PriB is a bacterial protein that helps restart stalled DNA replication. The site in question centred on its residues 15 to 24, where two strands flank a loop at Pro20 and Ala21. Nearby lay Gly55, Asp56 and Leu59, and a stretch from Pro78 to Lys81.

Target sequence: MNTLELSARVLECGAMRHTPAGLPALELLLVHESEVVEAGHPRRVELTISAVALGDLALLLADTPLGTEMQVQGFLAPARKDSVKVKLHLQQARRIAGSMGRDPLVG

Starting antibody Fv, numbered sequentially along each chain: VH: QVQLVESGPGRVKPSQTLSLTCTVSGDSSSSDIIGWNWIRQPAGKELEWIGRIVDDGFKSYNPSLKSRVTISVDRSKNEFSLTLNSVTAADTAVYFCGRSSEYIPLAYWGQGTLVTVSS VL: AIQMTQSPSTLSASVGDRVTITCRASQDIDSSLAWYQQKPGKAPKLLIYDATKLQSGVPTRFSGSGSGTEFTLTISSLQPDDFASYYCQQYYRGYTFGRGTKVEIK

All structures and outcomes were computed, with changes in binding judged from each predicted interface rather than measured. Residues marked heavy or light are the antibody's, and all others are PriB's.

## Variant 1: Heavy 58, 100 and 103

Where heavy Phe58Asp, Ser100Asp and Tyr103Ala were made, predicted affinity dropped steeply, and no reliable complex emerged. Heavy Phe58 had covered Leu23, Pro24, Gly55, Asp56 and Leu59. Heavy Ser100 had hydrogen-bonded to the Ala21 backbone, and heavy Tyr103 had grazed Pro20. A carboxylate seemed ill suited to a largely nonpolar patch beside Asp56, but any of the changes could have been responsible.

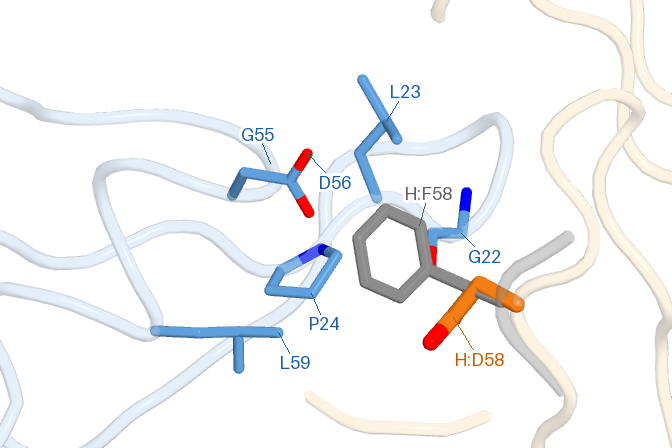
Heavy Phe58Asp laid onto the earlier pose near Leu23, Pro24 and Asp56, with the old side chain gray, the new orange and the target blue. These views use one predicted model apiece and draw its polar contacts as dashes; the description keeps to bonds found in a majority of the models.

## Variant 2: Heavy 35 and 102

With heavy Gly35Ser and Glu102Asp, the binder likely ranked alongside the working design. Heavy Ser35 packed against Ala21 and hydrogen-bonded to its backbone, where glycine had scarcely reached, while heavy Asp102 remained peripheral. Heavy Arg52 gained a bond to His18, but heavy Ser100 lost its bond to Ala21, so the exchanges may have cancelled.

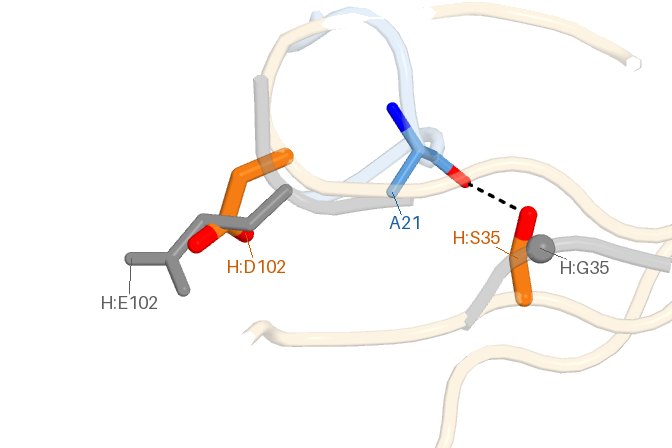
Heavy Gly35Ser and Glu102Asp with Ala21.

## Variant 3: Heavy 100

With heavy Ser100Arg in place, predicted binding fell sharply, and the pose became uncertain. Serine had sat close enough to bond to the Ala21 backbone. Since variant 2 had shed that bond without overall cost, arginine's bulk or charge was the likelier problem.

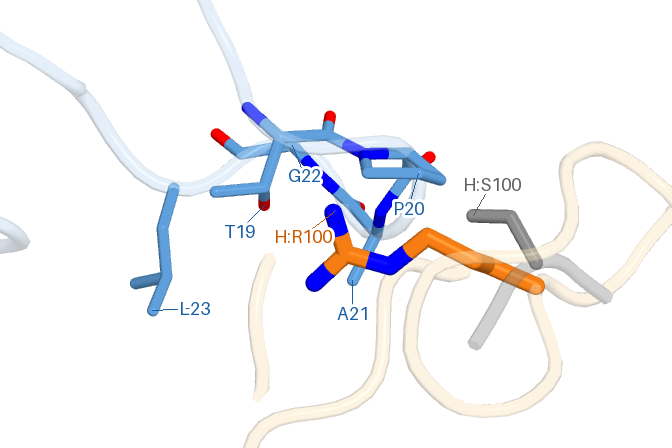
Heavy Ser100Arg laid onto the earlier pose beside Thr19 to Leu23.

## Variant 4: Heavy 52 and light 91

Grafting heavy Arg52Leu and light Tyr91Trp onto the working design left its modelled grip about unchanged. Leucine took over the packing against Gly22, and tryptophan that against Pro20, as aromatic rings often do with proline. Heavy Phe58 lost touch with Leu59, and hydrogen bonds from heavy Ser100 to Ala21 and light Gly94 to His18 lapsed, without evident penalty.

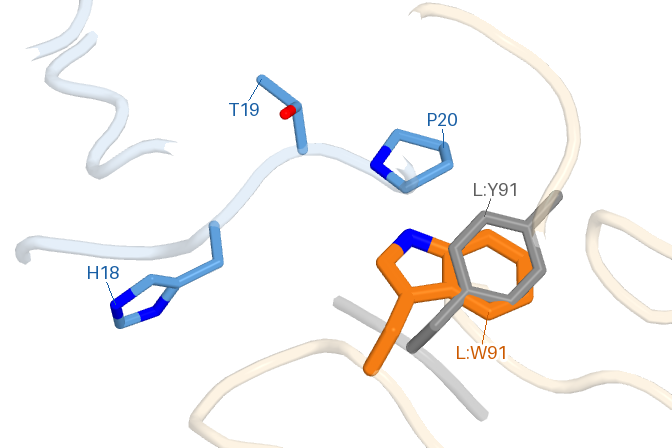
Light Tyr91Trp beside His18, Thr19 and Pro20.

## Variant 5: Heavy 52 and 104

Where heavy Arg52Ile and Ile104Arg were made, computed affinity declined, with no dependable pose. Heavy Arg52 had rested on Gly22, and heavy Ile104 had brushed Pro20. Leucine had been tolerated at heavy 52, so isoleucine's branching or the new charge at heavy 104 may have been at fault.

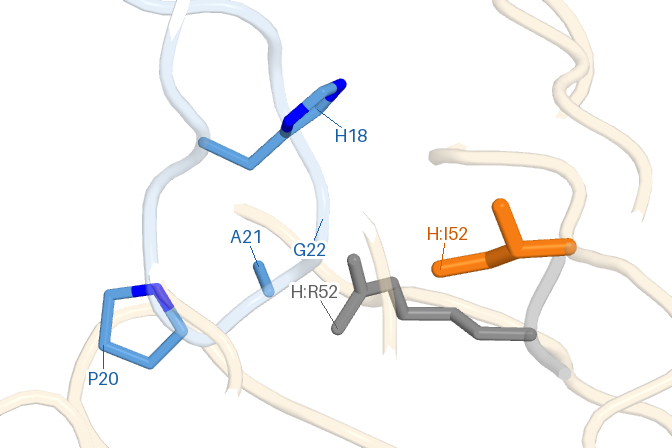
Heavy Arg52Ile near His18 and Pro20 to Gly22.

## Variant 6: Heavy 54

With heavy Val54Ile, the binder was predicted to rank below the working design, and it could not be placed with confidence. Valine had fitted against Gly22 and Leu23. Isoleucine adds only a methylene group, which suggested little spare room there.

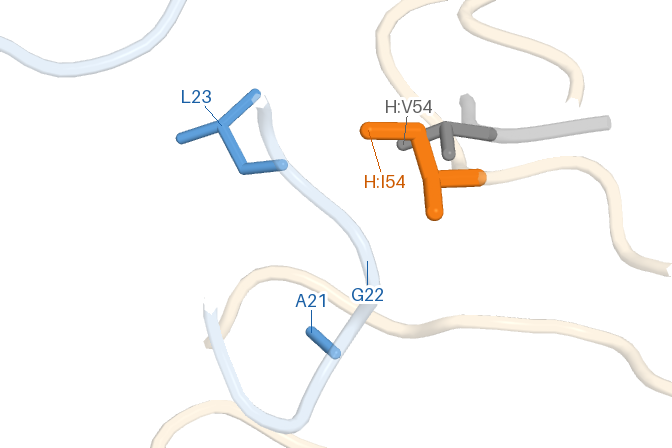
Heavy Val54Ile beside Ala21, Gly22 and Leu23.

## Variant 7: Heavy 56 and 101

With heavy Asp56Gln and Ser101Asp in place, predicted binding rose, and this became the working design. Heavy 56 still only skimmed Leu23, and heavy 101 kept its backbone-to-backbone bond with Ala21. Heavy Arg52 gained packing on Ala21, while heavy Ser100 lost its bond there. These small shifts did not clearly explain the gain.

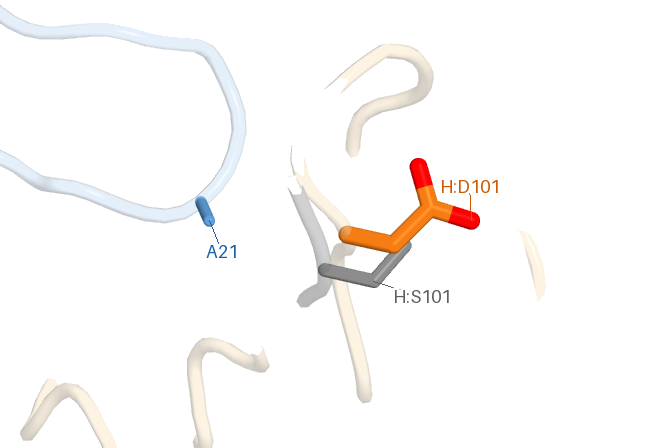
Heavy Ser101Asp with Ala21.

## Variant 8: Heavy 35, light 30 and 92

Grafting heavy Gly35Asp with light Asp30Gly and Tyr92Phe onto the working design greatly loosened its predicted grip, leaving no credible pose. Light Asp30 had formed a salt bridge with Arg80, and light Tyr92 had lain against Arg17 while bonding backbone to backbone with His18. Losing the salt bridge or burying a charge at heavy 35, beside Ala21, could each have been costly, though neither was tested alone.

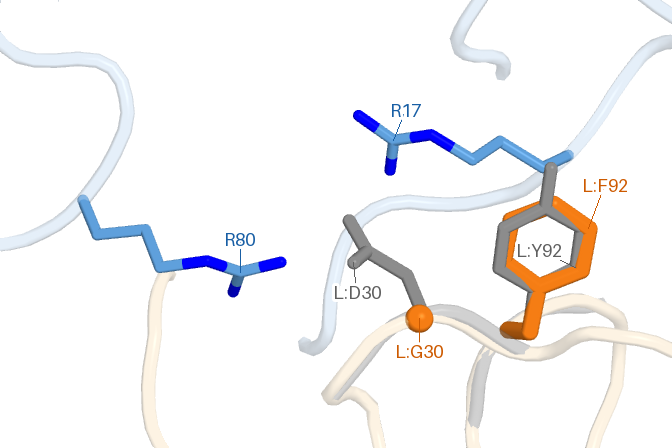
Light Tyr92Phe and Asp30Gly laid onto the earlier pose with Arg17 and Arg80.

## Variant 9: Heavy 52

Where heavy Arg52Tyr was made, predicted affinity climbed, and the change was carried forward. Arginine had packed against Ala21 and Gly22. Tyrosine kept the Gly22 contact and hydrogen-bonded to His18. Heavy Pro105 also settled on Pro20 and light Lys53 bonded to the Lys81 backbone, while contacts of heavy Phe58 with Leu59 and heavy Ser100 with Pro20 disappeared. Arginine had reached His18 in variant 2 without net benefit, so tyrosine's advantage probably also lay in its flat, uncharged ring.

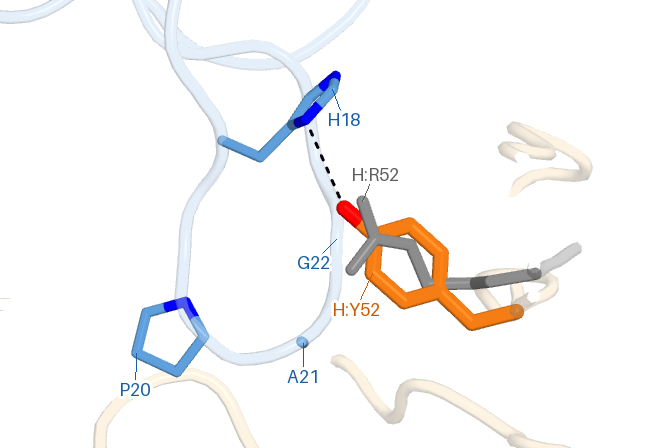
Heavy Arg52Tyr near His18 and Pro20 to Gly22.

## Variant 10: Light 31, 53 and 93

With light Ser31Asp, Lys53Thr and Arg93Lys, the binder likely ranked above the working design, and it took over that role. Light Asp31 formed a salt bridge with Arg80, where serine had made no lasting contact. Light Thr53 gave up lysine's bond to the Lys81 backbone but removed a positive charge near Arg80. Light 93 stayed marginal beside Met16 and His18, and heavy Tyr103 gained a bond to the Pro78 backbone. Better charge matching around Arg80 was a plausible reason, although no change was isolated.

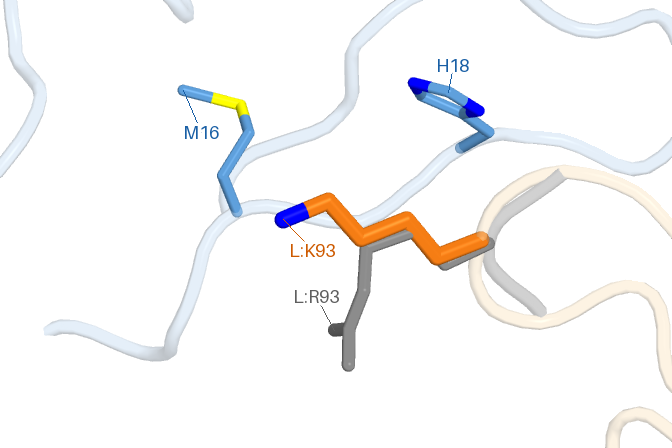
Light Arg93Lys with Met16 and His18.

## Variant 11: Heavy 35

With heavy Gly35Arg in place, modelled binding fell heavily, and no trustworthy pose remained. Glycine had lain just within reach of Ala21. Serine had been accommodated here, whereas both variants with a larger, charged residue fared badly, suggesting a cramped space.

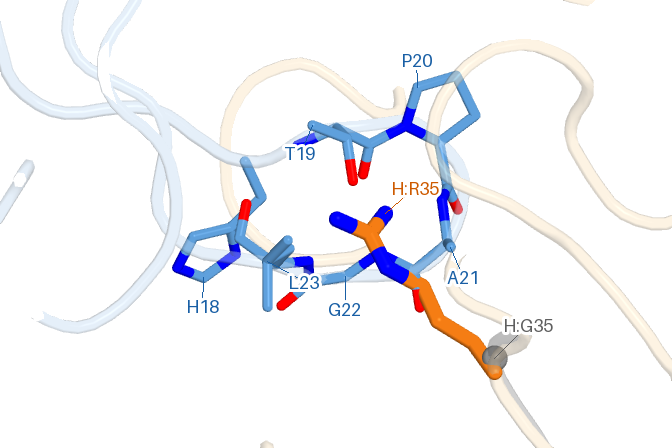
Heavy Gly35Arg laid onto the earlier pose beside His18 to Leu23.

## Variant 12: Heavy 52 and 58

Grafting heavy Tyr52Lys and Phe58Leu onto the working design loosened its predicted grip. Lysine still met Gly22 but lacked the bond to His18. Leucine held Leu23 and Pro24 but no longer reached Gly55 or Asp56. Heavy Pro105 left Pro20, while heavy Tyr103 gained packing on Pro78. Either lost ring could have mattered.

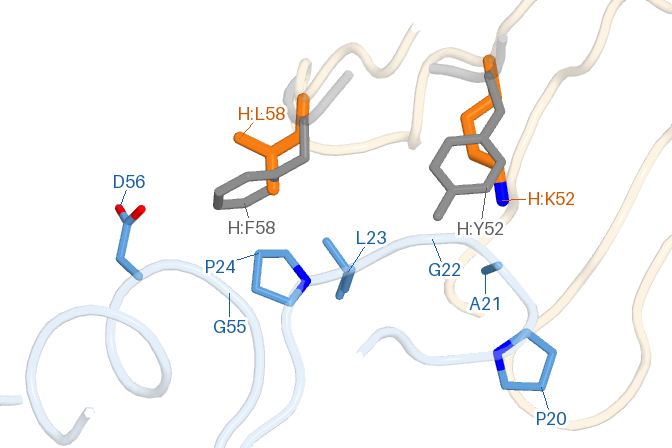
Heavy Phe58Leu and Tyr52Lys with Pro20 to Pro24, Gly55 and Asp56.

## Variant 13: Heavy 58 and 60

Where heavy Phe58Leu and Ser60Asp were made, computed affinity was roughly preserved. Leucine retained only Pro24 from phenylalanine's broad footprint, and aspartate, like serine, merely grazed His18. The lost packing was apparently dispensable, unless aspartate compensated for it.

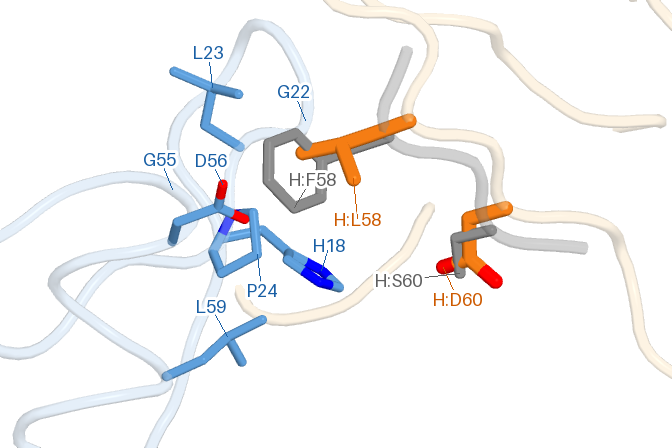
Heavy Phe58Leu and Ser60Asp with His18, Leu23, Pro24 and Asp56.

## Variant 14: Heavy 60 and 102

With heavy Ser60Gly and Glu102Leu, the binder was expected to rank alongside the working design. Glycine lost the faint contact with His18, while leucine packed against Thr19, which glutamate had only skirted. Heavy Tyr52 and Ser100 gained bonds to the backbones of Gly22 and Pro20 respectively, and heavy Tyr103 packed on Pro78. The added contacts brought no clear benefit.

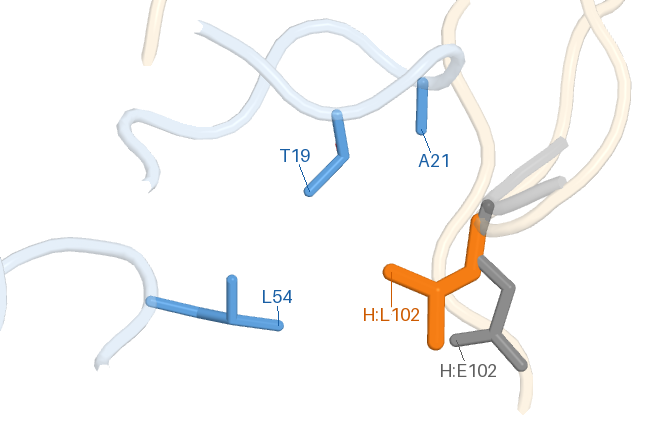
Heavy Glu102Leu with Thr19, Ala21 and Leu54.

## Variant 15: Heavy 58

With heavy Phe58Leu alone in place, predicted binding stayed about level. Leucine again kept Pro24 while releasing Leu23, Gly55 and Asp56. A smaller nonpolar side chain thus seemed sufficient, which pointed to heavy Tyr52Lys as the main liability in variant 12.

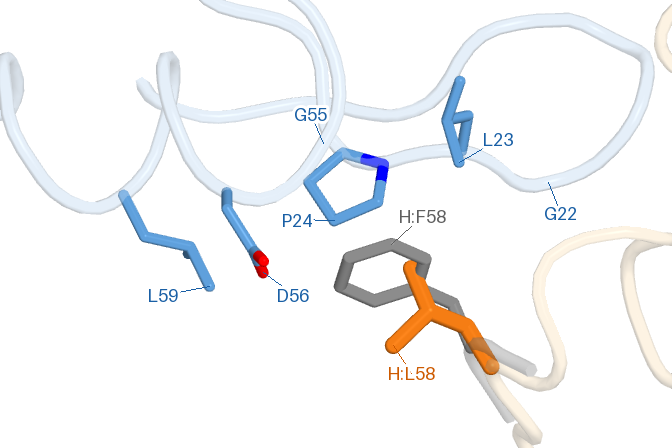
Heavy Phe58Leu near Leu23, Pro24, Gly55 and Asp56.

## The resulting design

Variant 10 was the best overall, with a confidently modelled interface and predicted binding far above that of the starting antibody. It carried heavy Arg52Tyr, Asp56Gln and Ser101Asp, with light Ser31Asp, Lys53Thr and Arg93Lys.

Final sequence: VH: QVQLVESGPGRVKPSQTLSLTCTVSGDSSSSDIIGWNWIRQPAGKELEWIGYIVDQGFKSYNPSLKSRVTISVDRSKNEFSLTLNSVTAADTAVYFCGRSDEYIPLAYWGQGTLVTVSS VL: AIQMTQSPSTLSASVGDRVTITCRASQDIDDSLAWYQQKPGKAPKLLIYDATTLQSGVPTRFSGSGSGTEFTLTISSLQPDDFASYYCQQYYKGYTFGRGTKVEIK

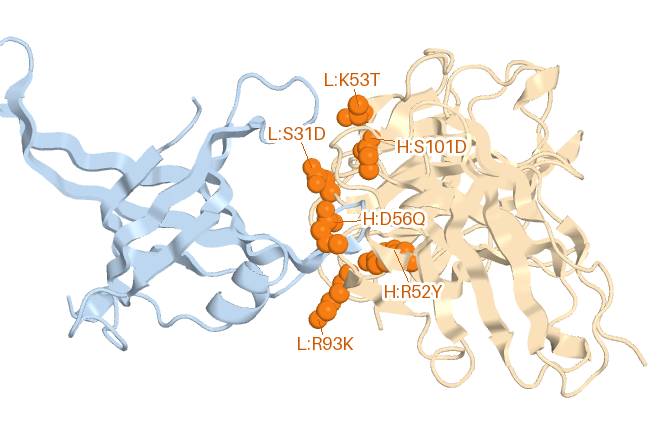
The final complex, with PriB pale blue, the antibody pale orange and the changed side chains as orange spheres.

## What PriB asked of a binder

The predictions favored a close fit around His18 to Pro24. Tyrosine did best at heavy 52, against His18 and Gly22, while valine was preferred to isoleucine at heavy 54. Heavy 58 accepted phenylalanine or leucine over Pro24. An aromatic ring at light 91 and heavy Pro105 met Pro20, and light Tyr92 covered Arg17. Hydrogen bonds from heavy 101 and light 92, 94 and 95 secured this segment of the target.

Around Arg80, the favored design offered aspartates at light 31 and 50 and a neutral residue at light 53, with heavy Tyr103 and Ile104 packing against the Arg80 and Lys81 stretch. Heavy 60 and 102 appeared permissive.

The predictions argued most clearly against arginine at heavy 35 or 100, where small residues suited the approach to Ala21. Less directly, they disfavored lysine at heavy 52 and aspartate at heavy 35, 58 or 100.